Engineer: This site on a MazF family transcriptional regulator from Bacillota mixes oily side chains with lysines, an arginine and a glutamate. A nanobody has to cover the nonpolar surface without burying those charges unpaired.

The target sequence is: MYNQGDIVLIPVPFSDLTNRKQRPVLIISNDDYNKITEDIVVVAITSQLRDLDYSVVIEGTNLEEGTLKTTSAVRADKVYTLSKNIVRKKFGRVNAEVIHDIQSKLNALKRGTRGSEL

The starting nanobody is: QVQLQESGGGLVQPGGSLRLSCAASGFTFSNYIMSWVRQAPGEGREWVSDINADGSDTYYADSVKGRFTIARDNVKNTLYLLMDSLKSDDTAVYYCARLELDADSPGFSAYWGQGTQVTVSS

Computed backbone of the complex, before any changes:
């Protein structure tokens, strides 16, 4: 159903008559959590490439499924818990290297540069 | 070069059926989410249907749900729209669209085909 590493599209508050407006997010919650809960934990994807200390830059070659128009950032510092019910569509999937890099950025966010030493 | 060529439009009576095709070339068709959008005379564009890259997930506008079926053939690089129980409200130019992830604004961007006319009239 939904797996860690999936890119899903979620609705925005407003859409026009010609398109469904959607925002991409990356599922970071593990497969066991995703199977048994009504929720998923995600991080935001943005094309704005600034303030990247806790981000992983991705390009089209980083996707196993789907395509990417422009270089984007997966924001490990923009974490949300969402209901599965708001997911519009599975858009794509990142490769394992992106997942490992995001896990590293999440660890850095949680511990800081000196958190593990204290 | 990216090309999308729709075909299969025409004149049909109410209650009739049509199958639209969209031949894709110049890109790896099986990697892309594809869409149908229509535009009636004097109106804005109306989203009709989406299909994901491998064809496993489909989504429909309420106005066409139960009457239209989107499909794709990734061997032939072709997108389809099977239209049943056609009504006069379905009269429009139908466009095939290729979608890409675009995180900046609407979540995706689209490359449009040329369109094919569907006219439902007695």
């Amino acid at each position: 159903m939904y797996n860690q590493g999936d890119i899903v599209l979620i609705p925005v508050p407003f859409s026009d008559l010609t398109n469904r407006k959607q925002r991409p997010v990356l599922i970071i919650s593990n497969d066991d959590y995703n199977k048994i809960t009504e929720d998923i934990v995600v991080v935001a994807i943005t094309s704005q490439l600034r303030d990247l200390d806790y981000s992983v830059v991705i390009e089209g070659t980083n996707l196993e499924e789907g395509t990417l128009k422009t270089t984007s950032a997966v924001r490990a510092d923009k974490v949300y818990t969402l209901s599965k019910n708001i997911v519009r569509k599975k858009f794509g999937r990142v490769n394992a290297e992106v997942i490992h890099d995001i896990q590293s950025k999440l660890n850095a966010l949680k511990r800081g540069t000196r958190g593990s030493e204290l | 070069q990216v090309q999308l060529q729709e075909s299969g439009g025409g004149l049909v009576q109410p209650g009739g059926s049509l199958r639209l095709s969209c031949a894709a070339s110049g890109f790896t068709f099986s990697n892309y989410i594809m869409s149908w959008v229509r535009q009636a005379p004097g109106e804005g564009r109306e989203w009709v249907s989406d299909i994901n890259a491998d064809g496993s997930d489909t989504y429909y506008a309420d106005s066409v749900k139960g009457r239209f079926t989107i499909a794709r053939d990734n061997v032939k690089n072709t997108l389809y729209l099977l239209m049943d129980s056609l009504k006069s409200d379905d009269t429009a130019v139908y466009y095939c669209a290729r979608l890409e992830l675009d995180a900046d604004s609407p979540g995706f961007s689209a490359y449009w085909g040329q369109g094919t006319q569907v006219t439902v009239s007695s």

Analyst: All structures and binding effects here are computed predictions rather than laboratory measurements. Numbering runs sequentially along each chain, with no antibody scheme. Each trial is compared with the template, the best design so far, and its changes carry forward only if it improves on that design.

Engineer: What's the effect of D57E+S109R on binding?

Analyst: Negative, by prediction. The binder's D57, in CDR2, has no steady contact, while S109, in CDR3, rests against target K69. The variant cannot be placed reliably. Arginine might repel that lysine, but the trial doesn't separate the changes.

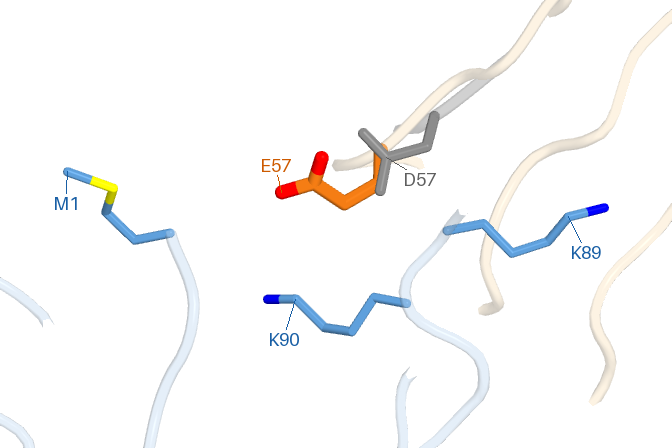
D57E near target M1, K89 and K90, with the old side chain gray, the new one orange and target residues blue. Only one of the repeated predictions is pictured each time, with dashes for its possible hydrogen bonds; the description keeps to bonds found in a majority of the models.

Engineer: Suppose someone swaps in I33V. Is that an upgrade?

Analyst: No, a predicted wash. In CDR1, I33 lies against target K89 and F91. Valine, a carbon shorter, only grazes F91, and that lost packing apparently costs little.

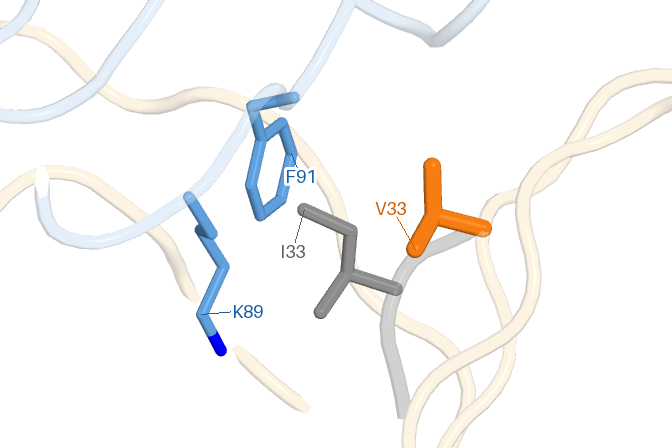
I33V beside target K89 and F91.

Engineer: What consequence does I51W+G107T have for binding?

Analyst: It is expected to weaken. I51, in CDR2, has no lasting target contact, but G107, in CDR3, hydrogen-bonds backbone to backbone with target Q22. No dependable binding geometry emerges. Threonine may strain that loop, or tryptophan may crowd the nanobody's own fold.

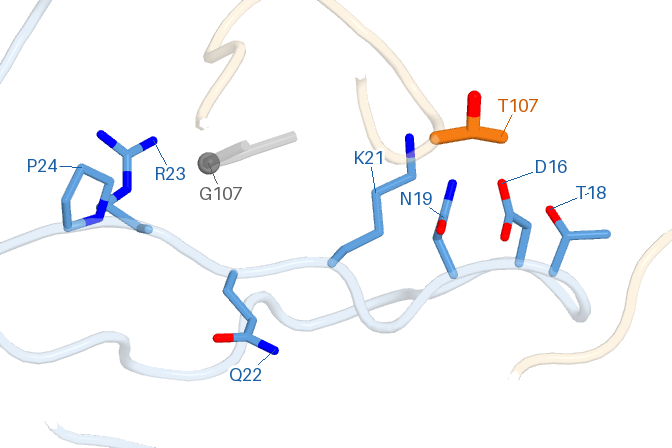
G107T laid onto the template's pose, with target residues including N19, K21, Q22 and P24.

Engineer: And the effect of Y32V+N52E?

Analyst: Negative, as modelled. CDR1's Y32 leans on target T67, and CDR2's N52 brushes target K90. The variant's placement is uncertain, so losing the aromatic ring and adding a charge both remain possible causes.

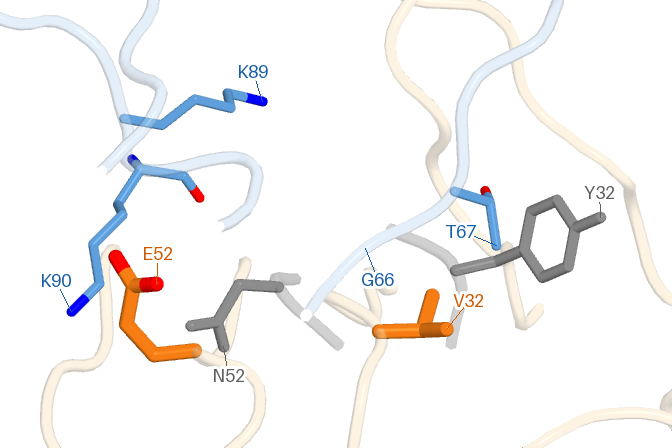
Y32V and N52E with target G66, T67, K89 and K90.

Engineer: Would F108E+S109I be an upgrade?

Analyst: No, a predicted downgrade. In CDR3, F108 lightly touches target Q22 and S109 meets target K69. The new contacts can't be read with confidence. Replacing an aromatic ring with a carboxylate could unsettle the loop, as could the branched isoleucine.

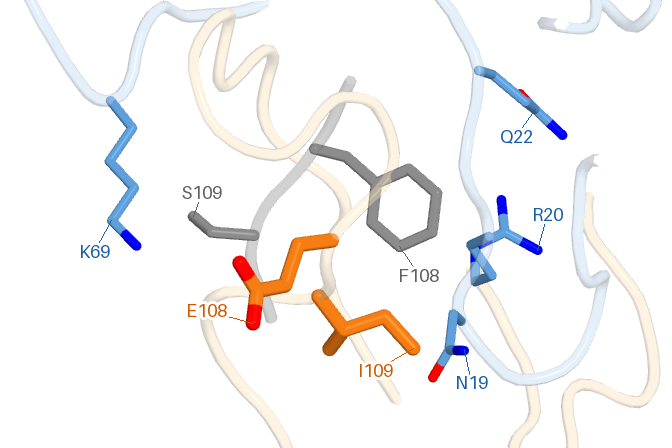
F108E and S109I with target N19, R20, Q22 and K69.

Engineer: What does I33M do to binding?

Analyst: Predicted binding becomes much stronger, and this is now the template. Isoleucine packs against target K89 and F91, whereas methionine packs against F91 alone. Its flexible, unbranched chain may fit the ring better, though the contacts don't explain so large a gain.

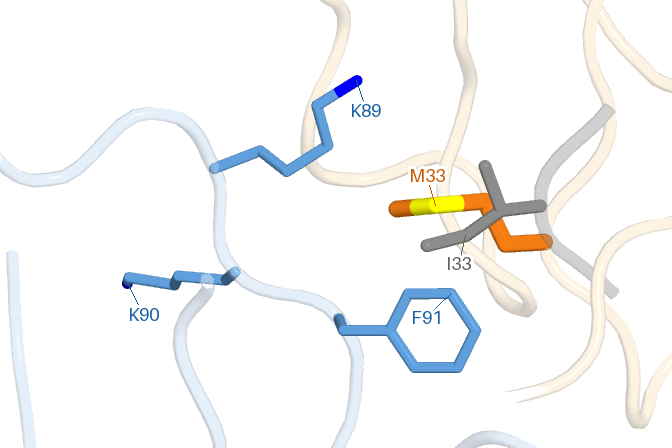
I33M beside target K89, K90 and F91.

Engineer: What's the effect of N31L?

Analyst: Neutral, by prediction. Both asparagine and leucine at this CDR1 position merely skim target G66 and T67, so the added nonpolar surface probably finds little to cover.

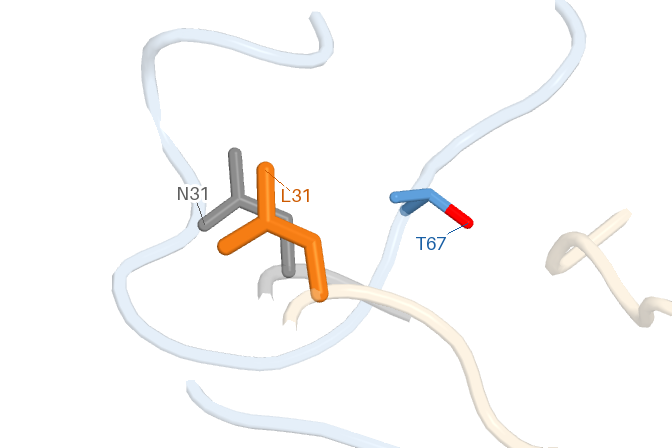
N31L near target T67.

Engineer: Suppose L99H+L101T goes in. An upgrade?

Analyst: No, a large computed downgrade. In CDR3, L99 sits against target F91. The binder's L101 nestles among target I7, P24, L68 and F91, while its backbone hydrogen-bonds to those of T67 and K69. The variant has no trustworthy pose. Polar replacements probably suit this oily patch poorly, though neither can be blamed individually.

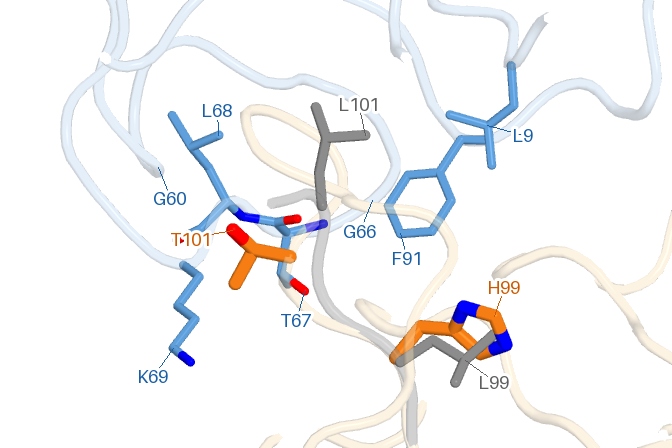
L99H and L101T laid onto the template's pose, with target residues including L9, T67, L68, K69 and F91.

Engineer: What follows for binding from A53P+D57L?

Analyst: It is predicted to strengthen, so both CDR2 changes join M33 in the template. A53 grazes target E65, and proline grazes G66 instead. D57 hardly reaches target K90, whereas leucine packs against it. Leucine may exploit the lysine's hydrocarbon stem, and proline may stiffen the loop, but their shares are unknown.

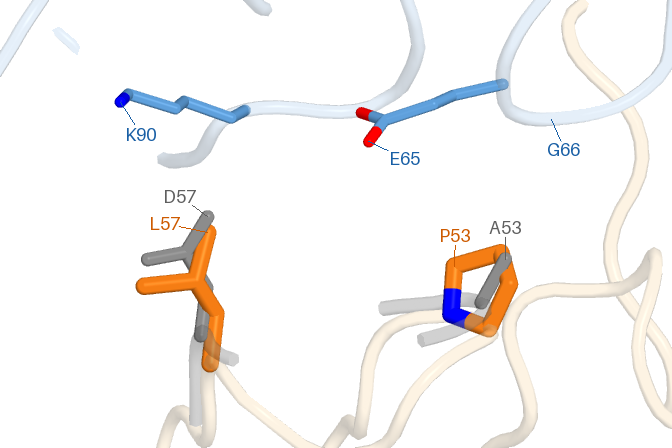
A53P and D57L with target E65, G66 and K90.

Engineer: What's the effect of G107K?

Analyst: Strongly negative in the prediction. The backbone hydrogen bond to target Q22 disappears, and lysine only brushes N19 and Q22. Across CDR3, L99, E100 and L101 lose packing against target F91, T67 and I7, respectively. The binder gains a salt bridge from D102 to target K69, plus packing of D104 and F108 against target S47 and L9, but these don't compensate. Glycine seems to allow a loop shape that larger residues disturb.

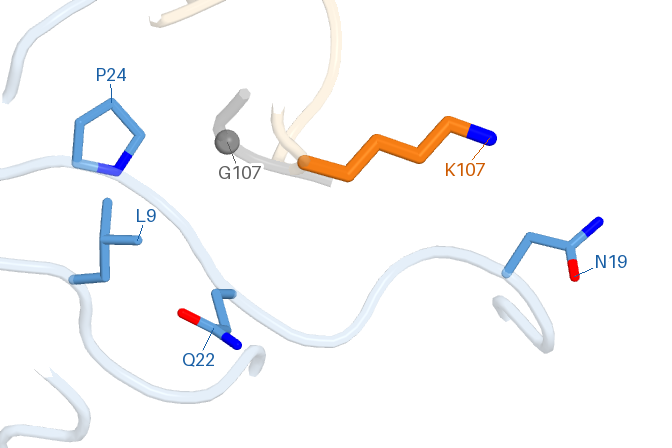
G107K with target L9, N19, Q22 and P24.

Engineer: Is N31L+S109W an upgrade?

Analyst: No, a steep predicted downgrade. Binder N31 skims target G66 and T67, while S109 in this template both touches and hydrogen-bonds to target K69. The variant finds no convincing placement. Since N31L alone is neutral in an earlier template, suspicion falls on bulky tryptophan replacing the small serine.

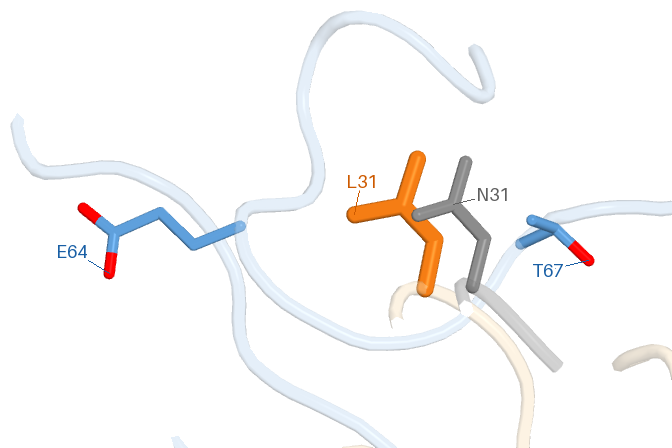
N31L near target E64 and T67.

Engineer: What consequence does L57Y have?

Analyst: Modelled binding becomes weaker. Leucine's packing against target K90 gives way to glancing contacts with M1 and K90, and binder E100 loses its packing against target T67. The rigid ring probably fits along the lysine less well.

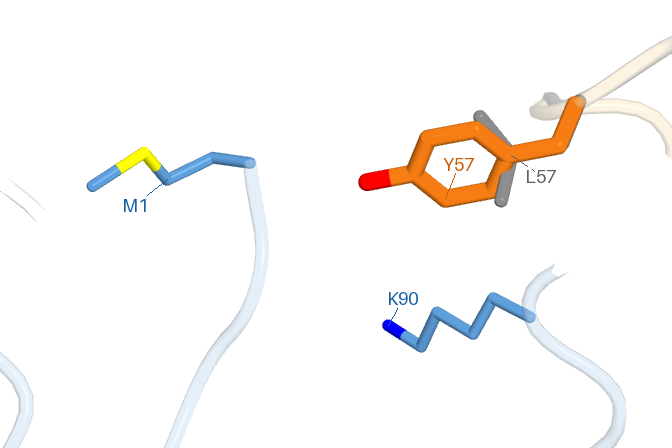
L57Y beside target M1 and K90.

Engineer: And P106D+S109I?

Analyst: Negative, as computed. In CDR3, P106 makes a backbone hydrogen bond with target Q22; aspartate still bonds to Q22 and also leans on K21. Isoleucine keeps serine's packing against target K69 but loses its hydrogen bond. Binder E100 and A103 also lose packing against target T67 and S47. The missing hydroxyl is a plausible cause, though it isn't isolated.

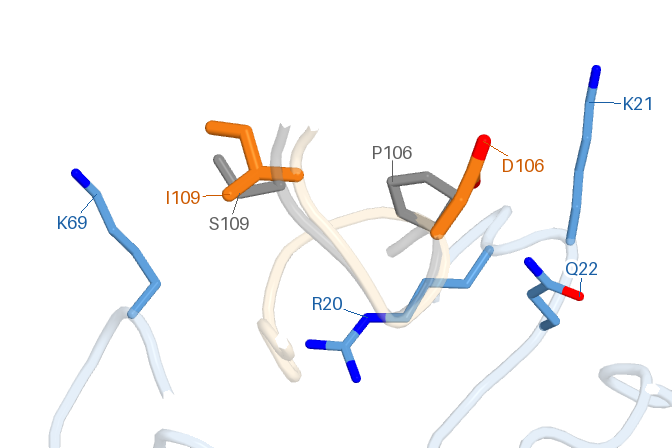
P106D and S109I with target R20, K21, Q22 and K69.

Engineer: Suppose someone swaps in M33W+P106G. Is that an upgrade?

Analyst: Yes, a predicted upgrade, and both enter the template. M33 by now rests on target K89 and F91. Tryptophan covers K90 and F91 and hydrogen-bonds to the F91 backbone. Glycine gives up proline's backbone bond to target Q22, only skirting K21 and Q22. The indole's broad face and NH donor may outweigh that loss, although glycine's flexibility could also contribute.

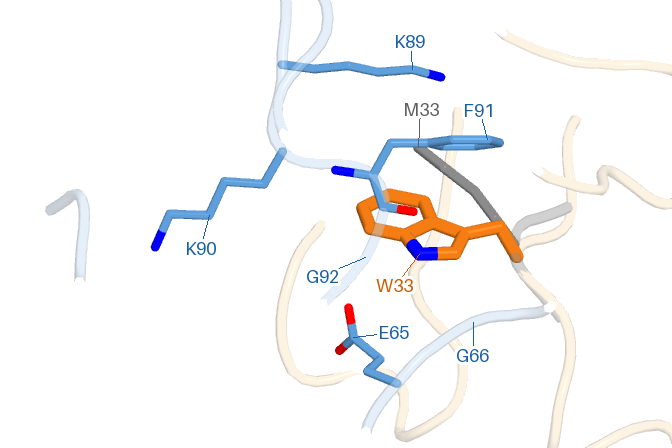
M33W with target E65, G66, K89, K90, F91 and G92.

Engineer: What does D50E do to binding?

Analyst: It is expected to become much weaker. D50, in CDR2, forms a salt bridge with target K89. Glutamate keeps the bridge and adds packing, so the contacts don't explain the drop. Perhaps the extra methylene spoils the spacing.

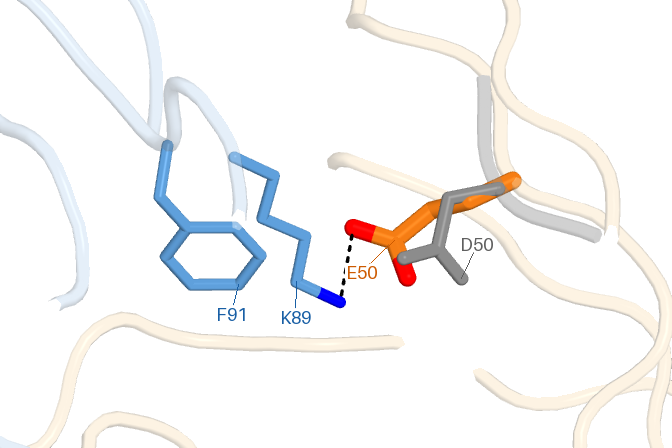
D50E beside target K89 and F91.

Engineer: What's the effect of D50G+N52I?

Analyst: Sharply negative, by prediction. In CDR2, D50 pairs with target K89 and N52 hydrogen-bonds to target E65. The variant's pose is unresolved, but neither new side chain can supply those polar interactions, which probably matters.

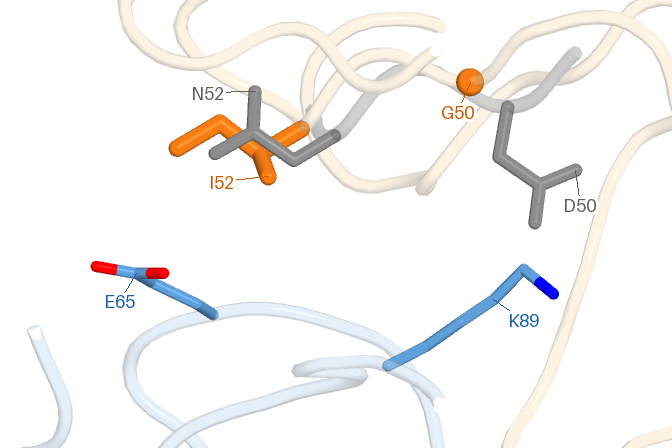
D50G and N52I with target E65 and K89.

Engineer: Which design comes out best overall?

Analyst: The template carrying I33W+A53P+D57L+P106G relative to the start. Its predicted binding is far better than the starting nanobody's, and its interface is modelled with confidence.

Its sequence is: QVQLQESGGGLVQPGGSLRLSCAASGFTFSNYWMSWVRQAPGEGREWVSDINPDGSLTYYADSVKGRFTIARDNVKNTLYLLMDSLKSDDTAVYYCARLELDADSGGFSAYWGQGTQVTVSS

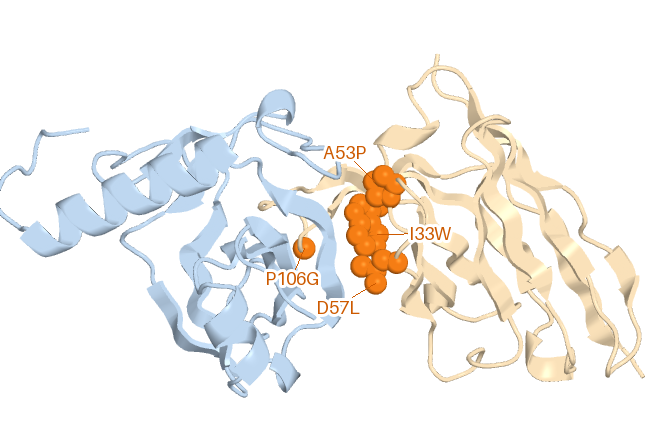
The whole final complex, with the target pale blue, the binder pale orange and side chains that differ from the start as orange spheres.

Engineer: So what does this target want from a binder?

Analyst: The predictions favor nonpolar cover around target F91, supplied by the binder's W33, L99, L101 and F108, with L101 also reaching target I7, P24 and L68. At binder position 33, methionine beats isoleucine, and tryptophan does better still when paired with G106. At 57, leucine suits target K90 better than tyrosine does.

Around that core, they favor closely fitted polar contacts: binder D50 with target K89, N52 with target E65, and backbone bonds from L101 to target T67 and K69 and from G107 to target Q22.

They argue against lengthening binder D50, replacing G107 with something larger, or making both CDR3 leucines polar. Serine also looks safest at binder position 109, beside target K69, although every larger replacement there comes with a second change.